User: What surface does this nanobody cover on its target, an HTH marR-type domain-containing protein from Bdellovibrio?

Target: MSNEIPESLRLFLRRNINSVSLLDVLFLLKRGAPQTWSPEELSVEMRTNKSYAASQLAELQALNLIHLDGTKYIYDPSPQDREMIEALESLYNSRRSTVINFIYSQPIDSIRDFADAFKIKKD

Starting nanobody: QVQLVESGGGLVQSGDSLRLSCTASGRTSGLVLMGWYRQAPGKRRELVADIFSGGRAFYADSVKGRFTISRDNTKDTVYLQMNSLKPEDTAVYYCNALSSADGREYWGKGTQVTVSS

A model of the two together, with the target as the first chain:
């Protein structure tokens, strides 16, 4: 099995995804599309607090991967980003450790999100 | 399910060209990324090139300028044109595909490319 992630997917991860938590939220919204999500609904599904869920959704919106449909968020990346996310999900399913290790080995911008990824879920 | 079948490998001399083909069959409508990996004896399998269904292609540094990947979505086939082959290109070349339809990764059985000096 190759340890090498396709370059296009490495660039996408470096630019957009700096934590496993953010990636998991992205795929949740993708799989549920066209279902919309409030921070409250996301926090219940992910077993985390509402403030953290809201921050994850705000981050994905700032990256233009989701948008507000009324008061809730819906998965809506550009066609190019959709293509990347689809390939990335397939790779994540088949090479999970490789993808996780890449996320944690990224430059300084991922250190803060790495710390956030180790933030323990609160009841 | 998707099956990937490679063809076009063989024995060639340094400086020669070779064209690999990989044809997908089965549930092929969602093959968002197709590409080629290679594995030389004693080495890890490494990415050579890949191409999205939309046509964007990416290459490993070691093959840039010598190899060209292309894709025919009407035939569910990906091609690797390998020019200016070197002994270092000797490997088993594997076709790979990522499917958005079922969220899975598929591999071919591989085709041997041997470049003699």
């Amino acid at each position: 099995m190759s340890n090498e992630i396709p370059e296009s997917l490495r660039l996408f991860l470096r630019r957009n995804i700096n934590s496993v938590s953010l990636l998991d939220v992205l795929f949740l919204l993708k799989r549920g599309a066209p279902q919309t999500w409030s921070p409250e609904e996301l926090s219940v599904e992910m077993r985390t607090n509402k403030s953290y869920a809201a921050s994850q959704l705000a981050e994905l919106q700032a990256l233009n991967l989701i948008h507000l449909d009324g008061t809730k968020y819906i998965y809506d990346p550009s066609p190019q980003d959709r293509e990347m996310i689809e390939a990335l999900e397939s790779l994540y399913n088949s090479r999970r450790s490789t993808v996780i290790n890449f996320i944690y080995s990224q430059p300084i911008d991922s250190i803060r999100d790495f710390a956030d990824a180790f933030k323990i879920k609160k009841d | 399910q998707v099956q990937l079948v490679e063809s076009g490998g063989g024995l060639v001399q340094s400086g020669d060209s070779l064209r690999l083909s990989c044809t997908a069959s089965g549930r092929t409508s969602g093959l968002v990324l197709m590409g080629w990996y290679r594995q030389a004896p004693g080495k890890r399998r490494e990415l050579v090139a890949d191409i999205f269904s939309g046509g964007r292609a990416f290459y490993a540094d070691s093959v840039k300028g010598r190899f060209t990947i292309s894709r025919d979505n009407t035939k569910d086939t990906v091609y690797l044109q390998m020019n200016s082959l070197k002994p270092e290109d000797t490997a088993v070349y594997y076709c790979n595909a990522l499917s958005s339809a079922d969220g899975r990764e598929y591999w071919g059985k591989g085709t041997q490319v041997t470049v003699s000096s």

Advisor: It covers a helical face from Q80 to S94, the following R95, and the N-terminal stretch around P6 and S8. Both chains are numbered sequentially, without an antibody scheme. All structures and binding outcomes here are predictions, with no affinity measurements behind them.

User: What does R56->S + F58->Y + L98->Q + G103->E do to the starting baseline?

Advisor: This trial is expected to reduce affinity. The nanobody adopts a different pose: S56 hydrogen-bonds to target E45, Y58 trades target S8 for R31, Q98 leaves target A87 and L91 for Y92, and E103 meets target Y104. No single mutation can be blamed.

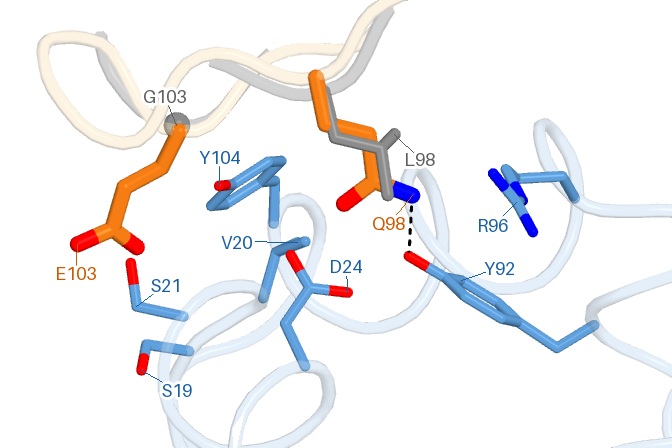
L98->Q + G103->E near target Y92 and Y104, with the old binder laid onto the new pose, old side chains gray, new ones orange and target residues blue. The close-ups each come from a single predicted structure, whose polar contacts are dashed; a bond that most other predictions lack is treated as absent in the text.

User: What about F52->L?

Advisor: A large drop in affinity is expected. In CDR2, F52 rests against target S8, E83 and M84, whereas the leucine variant has no reliable pose. Leucine is hydrophobic too, so the ring's size and flatness may matter.

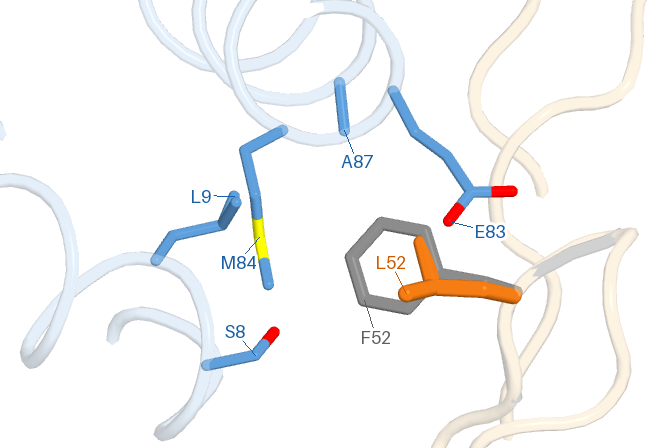
F52->L, laid onto the baseline pose, near target S8, E83 and M84.

User: And L98->D?

Advisor: It is expected to reduce affinity sharply. L98, in CDR3, lies against target A87 and L91, and with aspartate no convincing complex forms. Burying a charge on that nonpolar patch is probably costly.

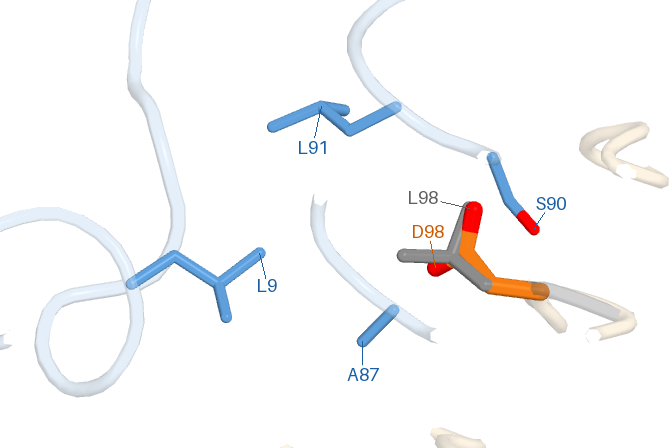
L98->D, laid onto the baseline pose, near target A87 and L91.

User: How does F52->M + N96->V + S100->L + G103->S fare?

Advisor: Predicted affinity falls steeply, and the pose becomes uncertain. The set removes the F52 ring and changes S100, which touches target E86, along with two marginal contacts. Losing the ring could be enough, but this trial doesn't isolate it.

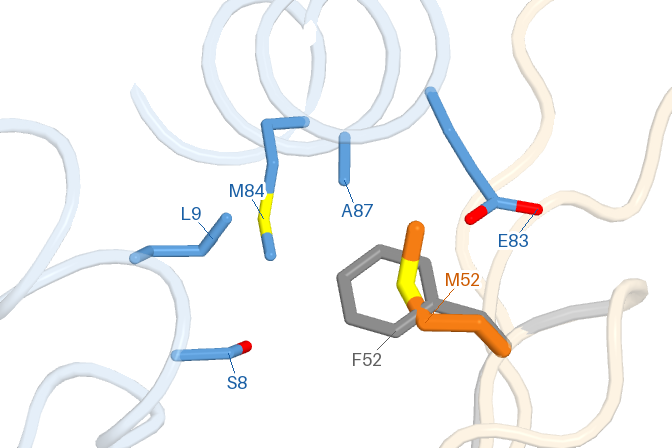
F52->M, laid onto the baseline pose, near target S8, E83 and M84.

User: What happens with F52->Q + S99->Y + S100->R + E105->H?

Advisor: Together they are expected to reduce affinity greatly. Besides the ring, the nanobody gives up E105, which hydrogen-bonds to target S94 and forms a salt bridge with R95. With no dependable pose, the four effects can't be separated.

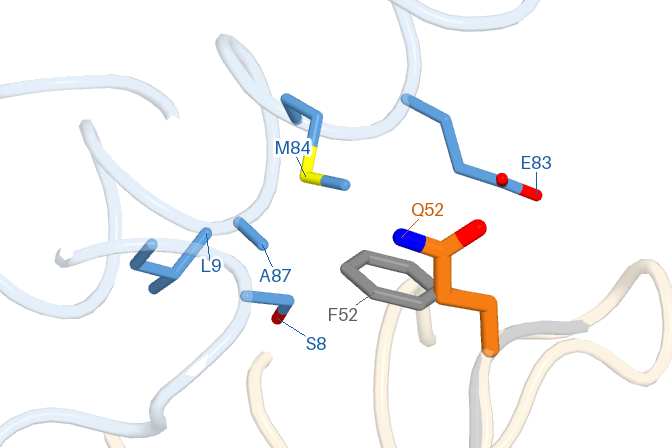
F52->Q, laid onto the baseline pose, near target S8, E83 and M84.

User: What does S99->A do?

Advisor: Much weaker binding is predicted, with no trustworthy pose. S99 hydrogen-bonds to target S90 through the backbone, which alanine retains, so the contacts don't explain this. The hydroxyl might help shape CDR3.

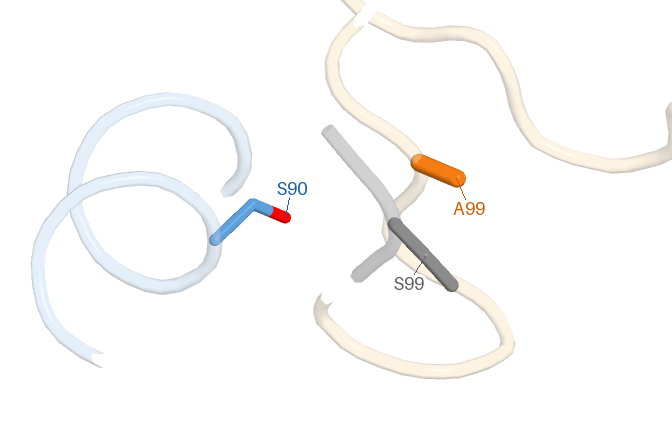
S99->A beside target S90.

User: And L98->I?

Advisor: This too is expected to reduce affinity heavily, leaving the placement unresolved. Isoleucine is just as nonpolar but branches nearer the backbone, which suggests that packing against target A87 and L91 depends on shape.

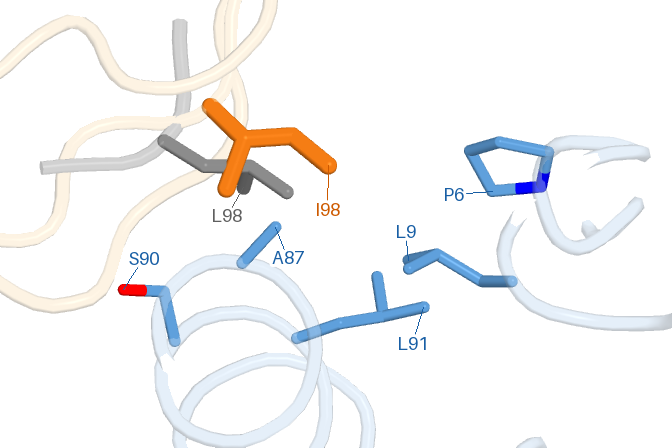
L98->I near target A87, S90 and L91.

User: How about F52->N?

Advisor: The expectation is a severe loss of affinity. No credible pose emerges, plausibly because a small polar amide can't replace the ring's broad contact with target S8, E83 and M84.

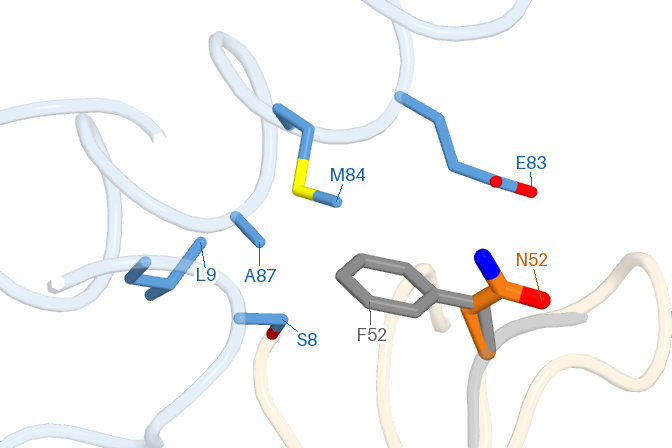
F52->N, laid onto the baseline pose, near target S8, E83 and M84.

User: What comes of R56->H?

Advisor: It is expected to reduce affinity considerably, and the docking turns uncertain. This CDR2 arginine only grazes target Q80 and M84, so its contacts offer little explanation.

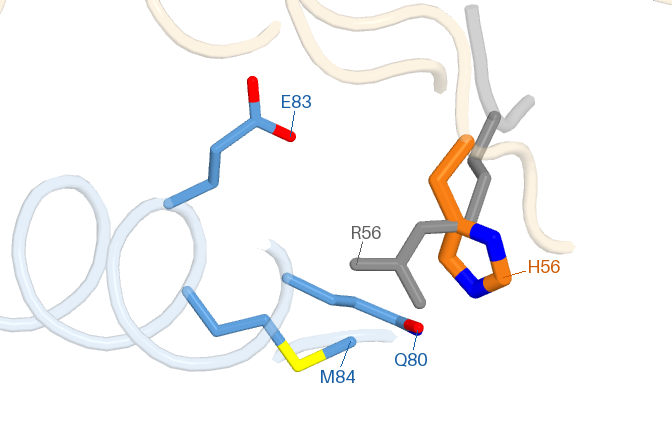
R56->H near target Q80, E83 and M84.

User: And F52->I?

Advisor: Affinity is predicted to drop far below the baseline's, again without a settled pose. Like leucine, isoleucine seems unable to cover the surface around target M84 as the aromatic ring does.

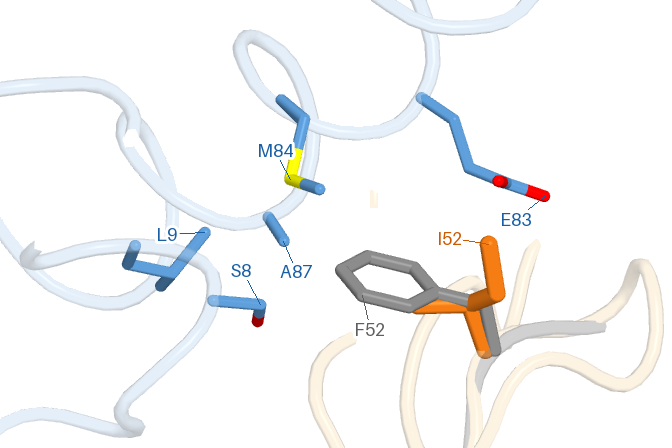
F52->I, laid onto the baseline pose, near target S8, E83 and M84.

User: What about F58->D?

Advisor: This mutation is expected to enhance affinity greatly, and it becomes the baseline. In CDR2, phenylalanine merely leans on target S8, while aspartate hydrogen-bonds to it and touches target E7. The hydrogen bond apparently outweighs having two negative charges close together.

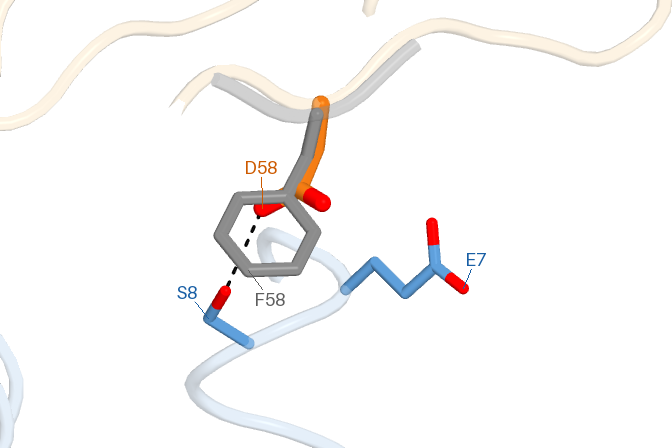
F58->D beside target E7 and S8.

User: What does S53->H + R56->L + G103->A + R104->G do from there?

Advisor: The set is expected to enhance affinity, and all four carry forward. Position 53 loses a hydrogen bond to target E83, and 56 loses one it makes to S8 in the F58->D design. However, A103 adds packing against target E89 and keeps the backbone bond to N93, while 104 still just brushes S90. Nanobody F52 now reaches target L9, and D58 also bonds to the backbone of target S8. These gains may outweigh the losses, but no mutation earns the credit alone.

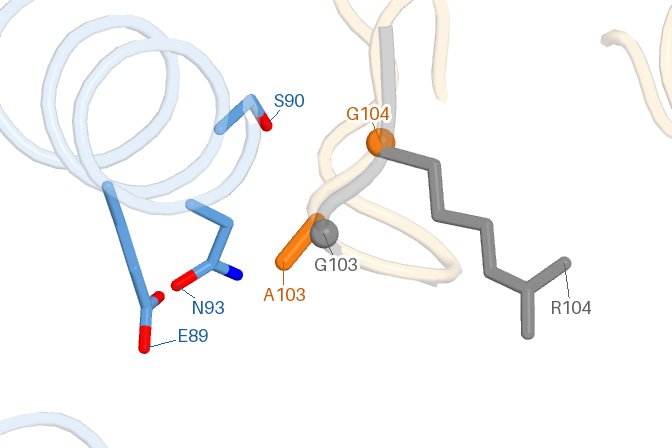
G103->A + R104->G near target E89, S90 and N93.

User: And H53->S + L56->R + S100->T + G104->R?

Advisor: A large reduction in affinity is expected, with no reliable pose. Three lightly contacting positions revert to their starting residues, and S100 gains a methyl beside target E86. Either the reversions or the threonine could be responsible.

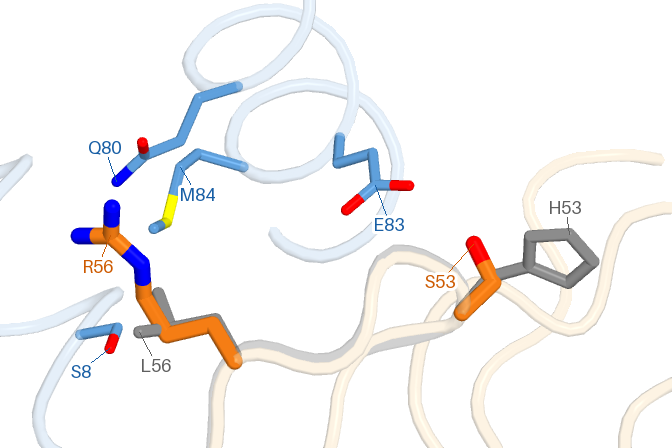
L56->R + H53->S, laid onto the baseline pose, near target S8, Q80, E83 and M84.

User: How does L98->Y fare?

Advisor: It is expected to reduce affinity drastically. Leucine now nestles against target A87, S90 and L91, and the tyrosine variant finds no clear placement. The ring is probably too bulky for a spot that suits leucine's shape.

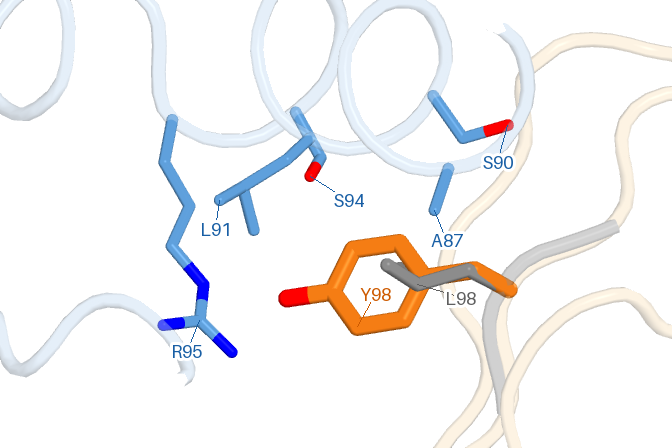
L98->Y, laid onto the baseline pose, near target A87, S90 and L91.

User: What about D50->S?

Advisor: An enhancement of affinity is expected, making this the baseline. The CDR2 aspartate presses against target P6, which serine hardly touches. Nanobody D58 now meets P6, and framework K64 forms a salt bridge with target E7, though nanobody L33 loses P6 and F52 loses S8. Removing a charge beside the nonpolar proline may let this region settle better.

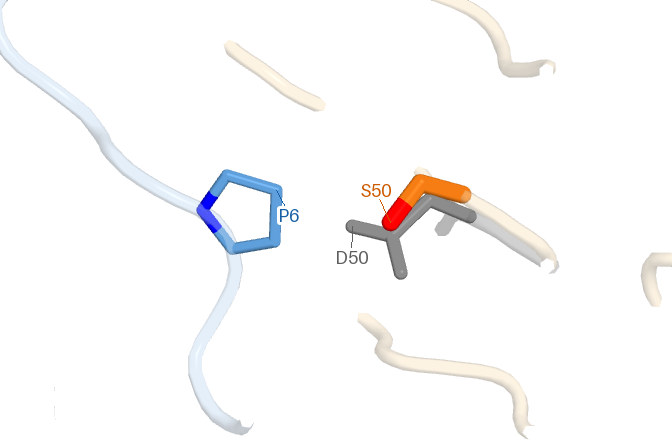
D50->S beside target P6.

User: And S100->H?

Advisor: Affinity is expected to stay about the same, so the baseline keeps serine. Both side chains lie against target E86, and the larger one adds no new contact.

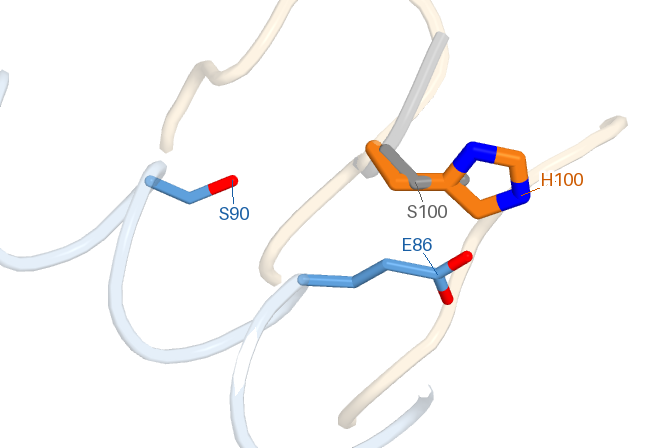
S100->H near target E86 and S90.

User: Which design comes out best overall?

Advisor: The one carrying D50->S + S53->H + R56->L + F58->D + G103->A + R104->G. Its modelled interface is confident, and it is expected to bind far better than the start.

Final nanobody: QVQLVESGGGLVQSGDSLRLSCTASGRTSGLVLMGWYRQAPGKRRELVASIFHGGLADYADSVKGRFTISRDNTKDTVYLQMNSLKPEDTAVYYCNALSSADAGEYWGKGTQVTVSS

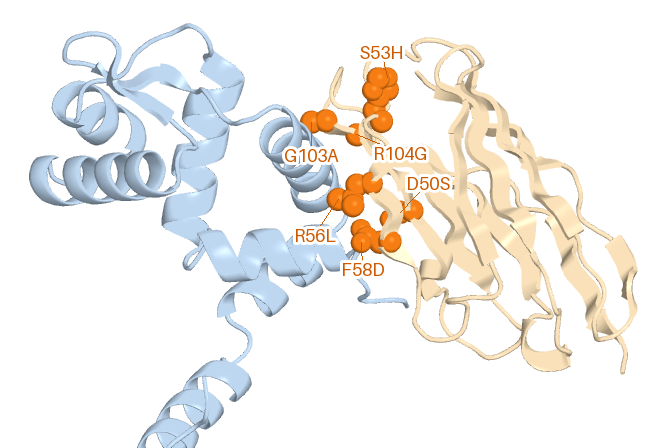
The whole final complex, with the target pale blue, the nanobody pale orange and side chains that differ from the start as orange spheres.

User: So what does this target want from a binder?

Advisor: The predictions favor two hydrophobic anchors of particular shape: phenylalanine at 52 against target L9, E83 and M84, and leucine at 98 against A87, S90 and L91. At the target's N-terminus, they favor aspartate at 58 bonding to S8, a small neutral serine at 50 beside P6, and K64 pairing with E7.

Along the helix, the favored design keeps S99 at target S90, and E105 and Y37 at target R95, though those two are never varied alone. H53, L56, A103 and G104 are supported only as a group, and position 100 accepts serine or histidine.

The predictions argue against smaller, non-aromatic residues at 52 and charged, beta-branched or bulky ones at 98. They also disfavor alanine at 99 and histidine at 56, at least in the starting design.